The binder covers a surface of a Bacillaceae acylphosphatase made mostly of β-strands and adjoining loops, where aromatic and aliphatic side chains lie among lysines and arginines. It is a 91-residue minibinder that meets this surface with its first two helices.

Target sequence: MLPNPIRIKGFTRGNRHEMIDHAVNTISRCTGWVTNHSMYANKVIVINFEIEARGVRELILSLNQNGLILFEESRSIIDQFPEEVLLENGEEELKGSLNITFVNEEPDQRHHVPPIPG

Starting binder sequence: SNYLTEAEFDDFDEILVENFQIVQALLAEAKGDEAGDAGVREQARVFAADMVREFAPGMPEDLVREFADRYAEAETEEEVIALNKELFLNQ

This is the structural model for those sequences.
């Protein structure tokens, strides 16, 4: 049986806007669509989405690029979507969540306010 | 007057457990160096305080700091899960 929902978790040291764009674009390219999202303290985004089962393998492989690093449990989700299962269930719509933690290397609390770039 | 929904608590639970895993990886990279370990634990404290403020915005600051300290000192995922449940009950 296909897992539903799928929970994908990762972290990044990359630019927040670029990583969010990467995630949203990848979901969309992989037969998915974002349903909502929540940002917490500019440190975590939770992106909720729906996706057809046939898109999950490419989603996982593509998300794990461009500076977004998925935890092993998330990378291993592809093992639950073998080609033989997808031949019969590829059109099944699944719920998903993608949690991205933005890792900050500097512990300088006094510069909490993000810069306002031009 | 500030309430966590069940869905918001599930997000909080996932976020804190995931951060614990990140913290453990960073501690392993520090290789037991006291300055490095202290920096990682301070980062964990700040992260936890920010998350508690986000998910329980009416919580008094002294309680926020108490939870943040306990998250930063947690040594197992089970401790983090127990803290998450305790926070939910103090809502």
């Amino acid at each position: 049986m296909l897992p539903n929902p799928i929970r994908i978790k990762g972290f990044t040291r990359g630019n927040r806007h670029e990583m969010i764009d990467h995630a949203v674009n990848t979901i969309s390219r992989c037969t998915g669509w974002v349903t909502n999202h929540s940002m917490y303290a500019n440190k975590v985004i939770v992106i909720n989405f729906e996706i057809e089962a046939r898109g999950v393998r490419e989603l996982i492989l593509s998300l794990n690029q461009n500076g977004l690093i998925l935890f092993e449990e998330s990378r291993s989700i592809i093992d639950q979507f073998p080609e033989e299962v997808l031949l019969e269930n590829g059109e099944e719509e699944l719920k998903g969540s993608l949690n991205i933690t933005f890792v900050n290397e500097e512990p300088d609390q006094r510069h909490h306010v993000p810069p306002i770039p031009g | 007057s500030n309430y966590l929904t069940e869905a918001e608590f599930d997000d909080f639970d996932e976020i804190l457990v995931e951060n614990f895993q990140i913290v453990q990886a960073l501690l392993a990279e520090a290789k037991g160096d006291e300055a490095g370990d202290a920096g990682v634990r301070e980062q964990a404290r700040v992260f936890a305080a920010d998350m508690v403020r986000e998910f329980a915005p009416g919580m008094p600051e002294d309680l926020v700091r108490e939870f943040a300290d306990r998250y930063a000192e947690a040594e197992t995922e089970e401790e983090v899960i127990a803290l998450n449940k305790e926070l939910f009950l103090n809502q």

Every structure and binding outcome here is computed rather than measured. Each variant is compared with its parent, the best design up to that point.

## F47L

Does F47L disrupt the binder's association with the target? Yes, predicted association is severely disrupted. In the parent, F47 on helix 2 rests against target K43 and V44. With leucine, no reliable bound arrangement emerges, which suggests that the large ring helps seat the helix.

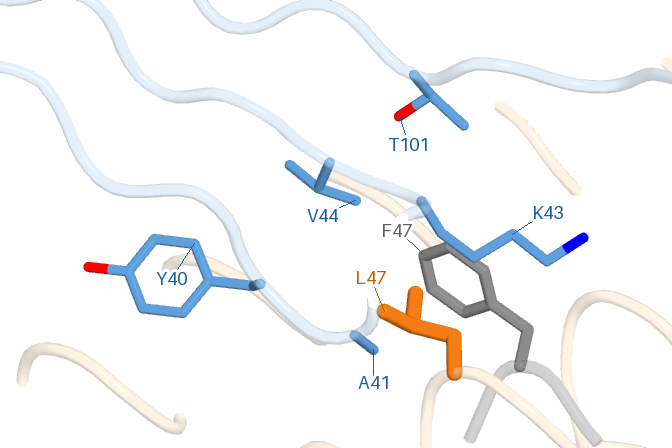
F47L near target Y40, A41, K43, V44 and T101, with the old side chain gray, the new one orange and target residues blue. Dashes in these pictures mark polar contacts in a single prediction; the description keeps to bonds found in a majority of the models.

## L26I

Does the L26I variant gain or lose affinity? It loses predicted affinity. L26 on helix 1 only grazes target R13, yet the isoleucine variant cannot be placed on the target with confidence. A β-branched side chain may suit the helix less well, but the contacts do not explain the loss.

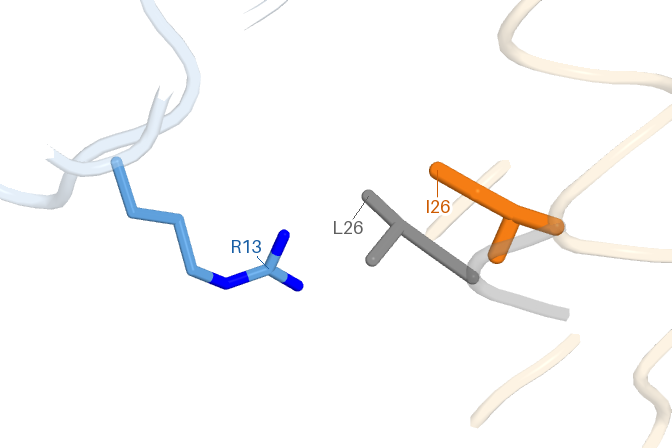
L26I beside target R13.

## A25Y

Would A25Y bind better or worse than the parent? Far better, by prediction, and it is carried forward. Alanine at this helix 1 position makes no lasting contact, whereas tyrosine reaches target F11. Covering that nonpolar ring probably helps, although packing also shifts elsewhere: binder D50 and M51 gain it with target K43, while binder E14 and E18 lose it with target K9 and F71, respectively.

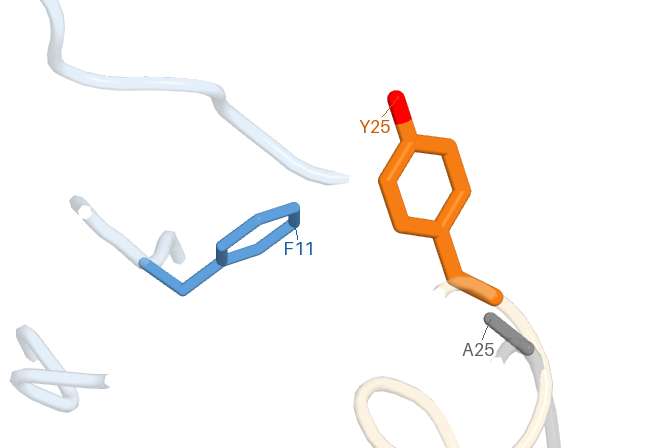
A25Y beside target F11.

## E54L

Can you order E54L without worrying about losing binding? No, predicted binding drops sharply. Both side chains lie against target Y40 from helix 2, but binder D50 and M51 stop packing against target K43. The cost in this parent may therefore come from changes around the mutation.

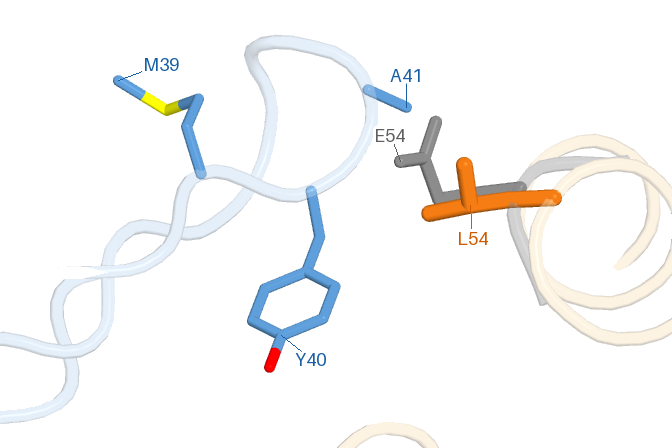
E54L with target M39, Y40 and A41.

## E18D

Is E18D expected to keep, gain or lose binding? It is expected to gain, making A25Y+E18D the parent. On helix 1, glutamate touches target K9 and hydrogen-bonds to target N99. The shorter aspartate trades that hydrogen bond for a salt bridge to K9 and contact with target F71. Binder E14 also gains packing and a salt bridge with K9, though binder M51 leaves target K43. Two carboxylates around one lysine plausibly account for the gain.

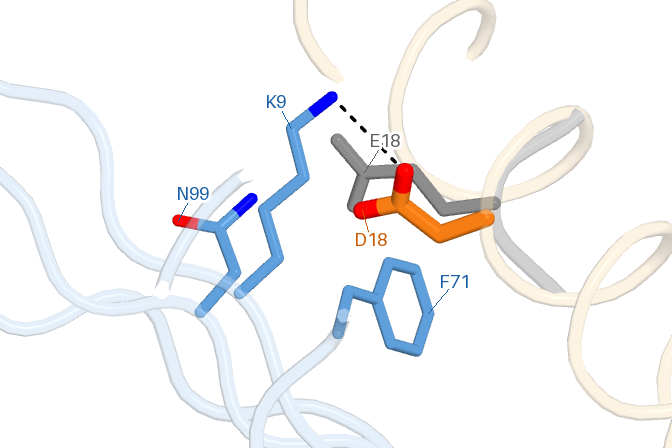
E18D with target K9, F71 and N99.

## Q43Y

Does Q43Y improve recognition of the target? No, predicted recognition is unaffected, and the parent stays. Glutamine on helix 2 only brushes target V103. Tyrosine settles against it, and binder M51 regains target K43, so added contact does not always bring an advantage.

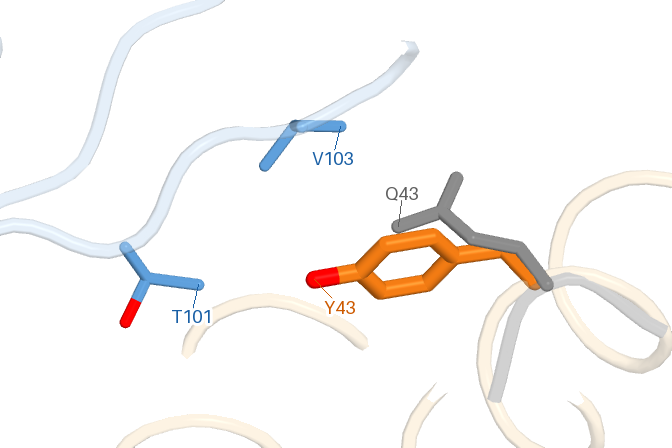
Q43Y with target T101 and V103.

## D18M

Does D18M disrupt association? Yes, modelled association weakens. Methionine still touches target K9 and F71 and adds target N99, but it cannot form aspartate's salt bridge with K9. The charge pair appears to be worth more than the extra packing.

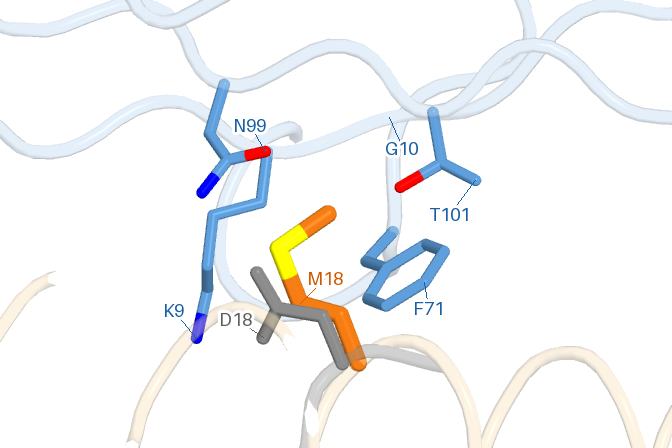
D18M with target K9, G10, F71, N99 and T101.

## E14D

Does E14D gain or lose affinity relative to the parent? Neither; predicted affinity is conserved, and E14 stays. Either acid on helix 1 lies against target K9 and forms a salt bridge with it. The flexible lysine can presumably accommodate both lengths here.

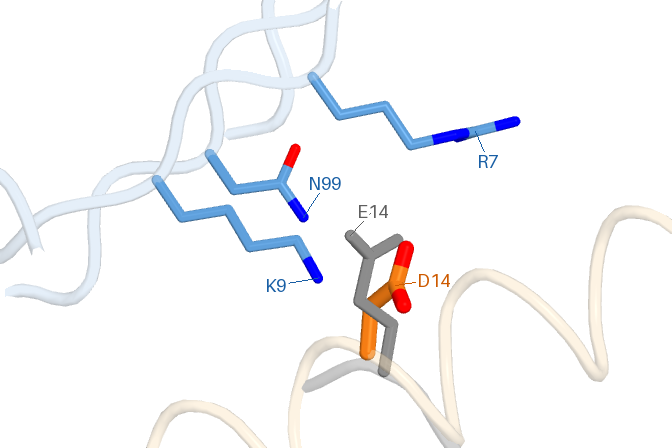
E14D with target R7, K9 and N99.

## I22L

Would I22L bind better or worse than the parent? It is predicted to bind worse. From helix 1, isoleucine nestles among target F11, F71 and T101. Leucine exchanges F71 for target V103, while binder D18 also loses F71 and binder E14 loses its packing against target K9. These side chains are isomers, so shape seems to be what matters.

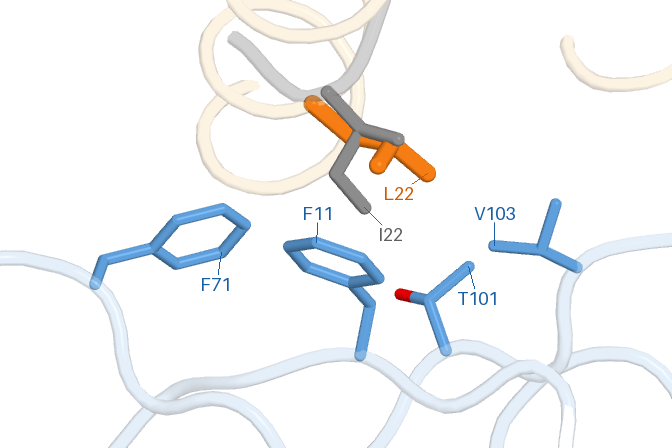
I22L with target F11, F71, T101 and V103.

## M51W

Is M51W safe to order if you want to preserve binding? No, computed binding falls steeply. Methionine on helix 2 touches target Y40. Tryptophan adds target A41 and V44, and new contacts appear elsewhere. However, binder I15 and E54 lose Y40, and binder F47 loses V44. The bulky indole seems to displace its neighbors.

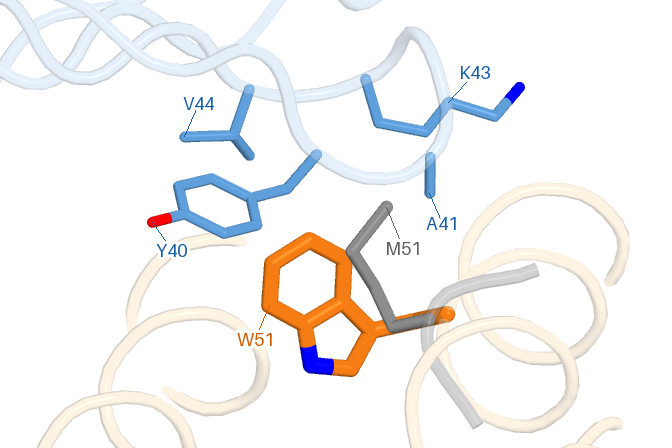
M51W with target Y40, A41, K43 and V44.

## D18W

Should we expect D18W to keep, gain or lose binding? A large loss is expected. Tryptophan lies against target K9 and N99 but gives up target F71 and the salt bridge to K9. Binder E14 loses its hold on that lysine too. Breaking both charge pairs may be why this costs more than methionine does.

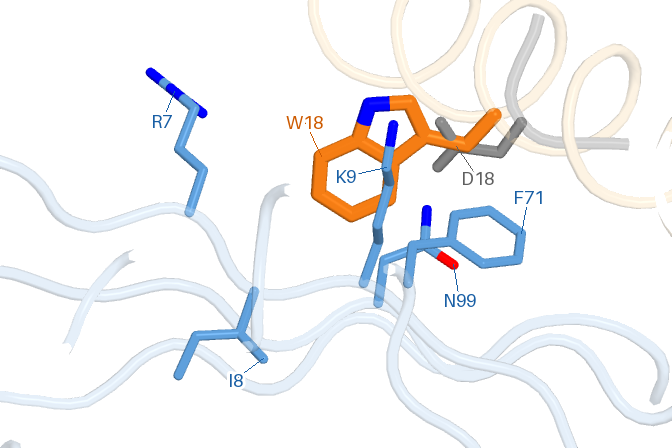
D18W with target R7, I8, K9, F71 and N99.

## Y25M

Does Y25M confer better recognition? No, modelled recognition is about the same, so Y25 stays. Methionine covers target F11 as tyrosine does. Elsewhere, binder D50 gains target A41, while binder E14 and Q21 lose packing against target K9 and F71, respectively. Reaching F11 apparently does not require an aromatic ring.

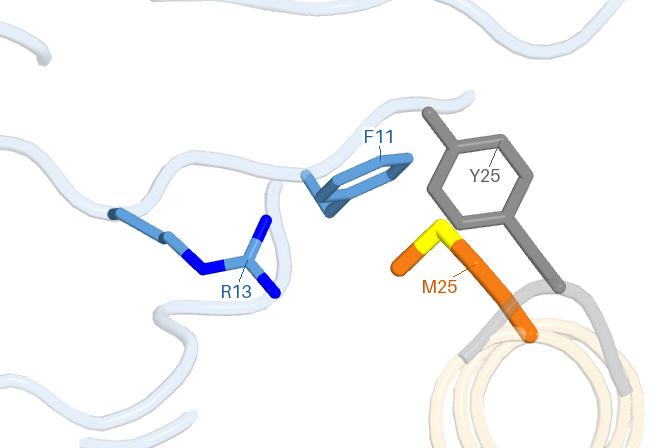
Y25M with target F11 and R13.

## E54L with D18 present

Does E54L disrupt association now that the parent carries E18D? No, predicted association is essentially unaffected, and E54 is retained. Leucine keeps target Y40 and loses target A41. This time no packing against target K43 is lost elsewhere, which may explain the contrast with the earlier result. A mutation's effect can depend on its parent.

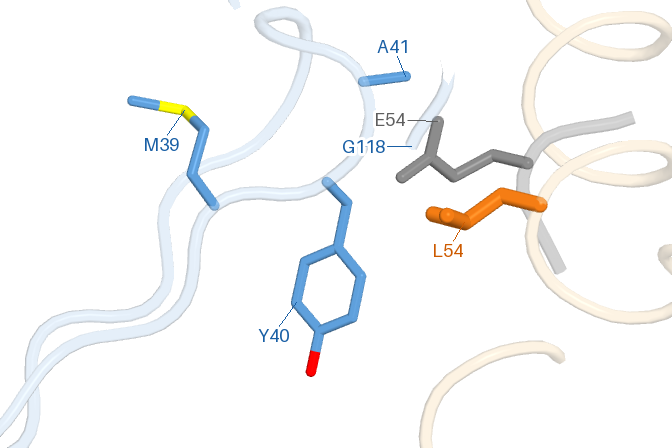
E54L with target M39, Y40, A41 and G118.

## D13A

Does D13A raise or lower affinity? Neither; computed affinity holds, and the parent is unchanged. This helix 1 position makes no persistent target contact as either aspartate or alanine, so its charge seems dispensable to the interface.

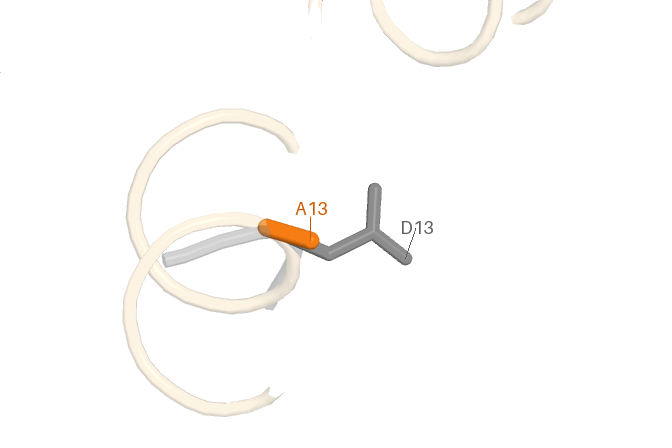
D13A, with no target residue near enough to draw.

## I22Y

Would the I22Y variant bind better or worse? Far worse, by prediction. Tyrosine keeps target F11, reaches target V103 and hydrogen-bonds to target R13, but it abandons target F71 and T101. Binder D18 also loses F71, and binder E29 loses its salt bridge to R13. As with leucine, a poorer fit around F71 is a likely contributor.

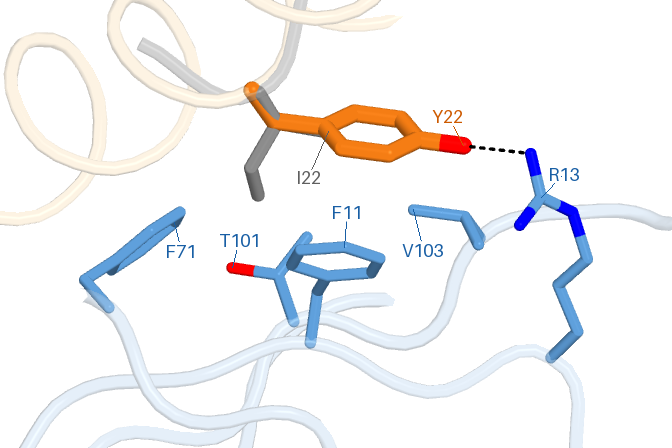
I22Y with target F11, R13, F71, T101 and V103.

## N19V

Can you order N19V and count on keeping binding? No, predicted binding drops a long way. Asparagine on helix 1 makes only glancing contact with target T101, and valine makes none that lasts. So small a change in contacts does not explain so large a loss.

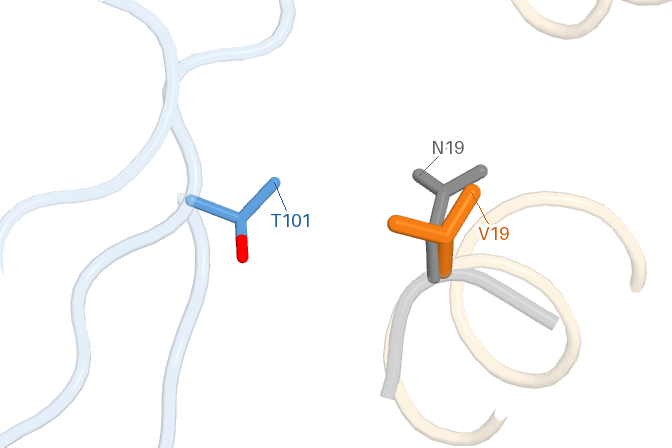
N19V beside target T101.

## V46K

Is V46K likely to keep, gain or lose binding? It is predicted to keep it, and V46 stays. Both valine and lysine on helix 2 merely skim target K43. The new positive charge can presumably point into solvent and avoid repulsion.

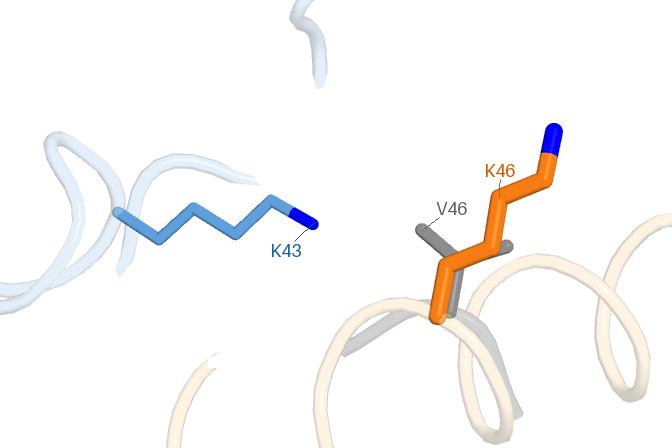
V46K beside target K43.

## F47D

Does F47D improve recognition? No, predicted recognition becomes much worse. Phenylalanine in this parent contacts target K43, V44 and T101. Aspartate keeps only K43, with which it forms a salt bridge. That charge pair apparently cannot replace the ring's broad packing, a reading that also fits F47L.

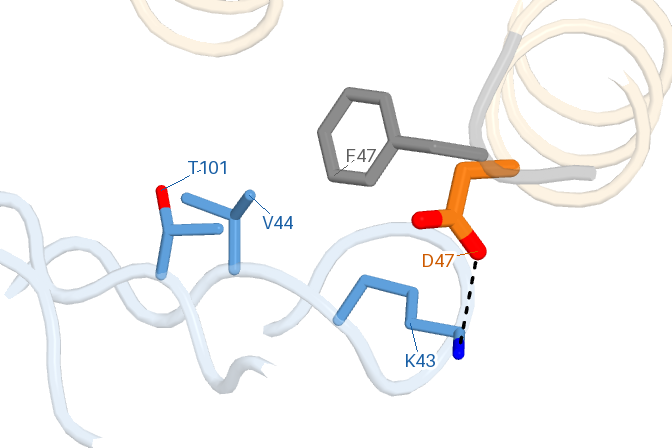
F47D with target K43, V44 and T101.

## D11T

Does D11T disrupt association with the target? No, predicted association is promoted, and the mutation is kept. Aspartate on helix 1 scarcely reaches target Y40, whereas threonine rests against it. An uncharged side chain bearing a methyl group is plausibly a better neighbor for an aromatic ring than a carboxylate.

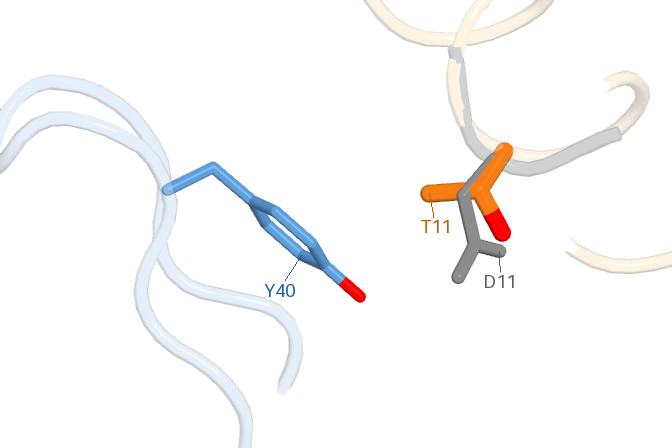
D11T beside target Y40.

## The resulting design

The highest-ranked variant is D11T+E18D+A25Y. It is predicted to bind far better than the start, and its interface is modelled with confidence.

Final binder sequence: SNYLTEAEFDTFDEILVDNFQIVQYLLAEAKGDEAGDAGVREQARVFAADMVREFAPGMPEDLVREFADRYAEAETEEEVIALNKELFLNQ

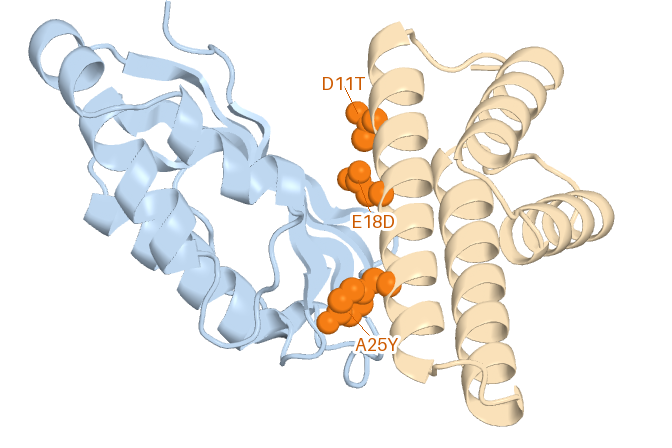
The whole final complex, with the target pale blue, the binder pale orange and the side chains changed by D11T+E18D+A25Y as orange spheres.

## What does this target want from a binder?

The predictions favor well-fitted nonpolar side chains over the target's aromatic residues. Against target F11, F71 and T101, they prefer isoleucine at binder position 22, supported by a residue at 25 long enough to reach F11, such as tyrosine or methionine. Around target Y40, K43 and V44, they favor threonine at binder position 11, phenylalanine at 47 and methionine at 51. Binder I15 and F55 also touch this patch, although no variant tests them.

They also favor acids beside target K9: aspartate at binder position 18, and either aspartate or glutamate at 14. Binder E29 and D50 add untested salt bridges to target R13 and K43, respectively. Binder positions 13, 43 and 46 each tolerate the one mutation tried, while leucine at 54 is tolerated in only one of two parents.

In the binder, the predictions argue against removing the charge at 18, replacing the ring at 47 with a smaller side chain, putting leucine or tyrosine at 22, or crowding 51 with tryptophan. They also favor keeping N19 and L26, even though both make little contact with the target.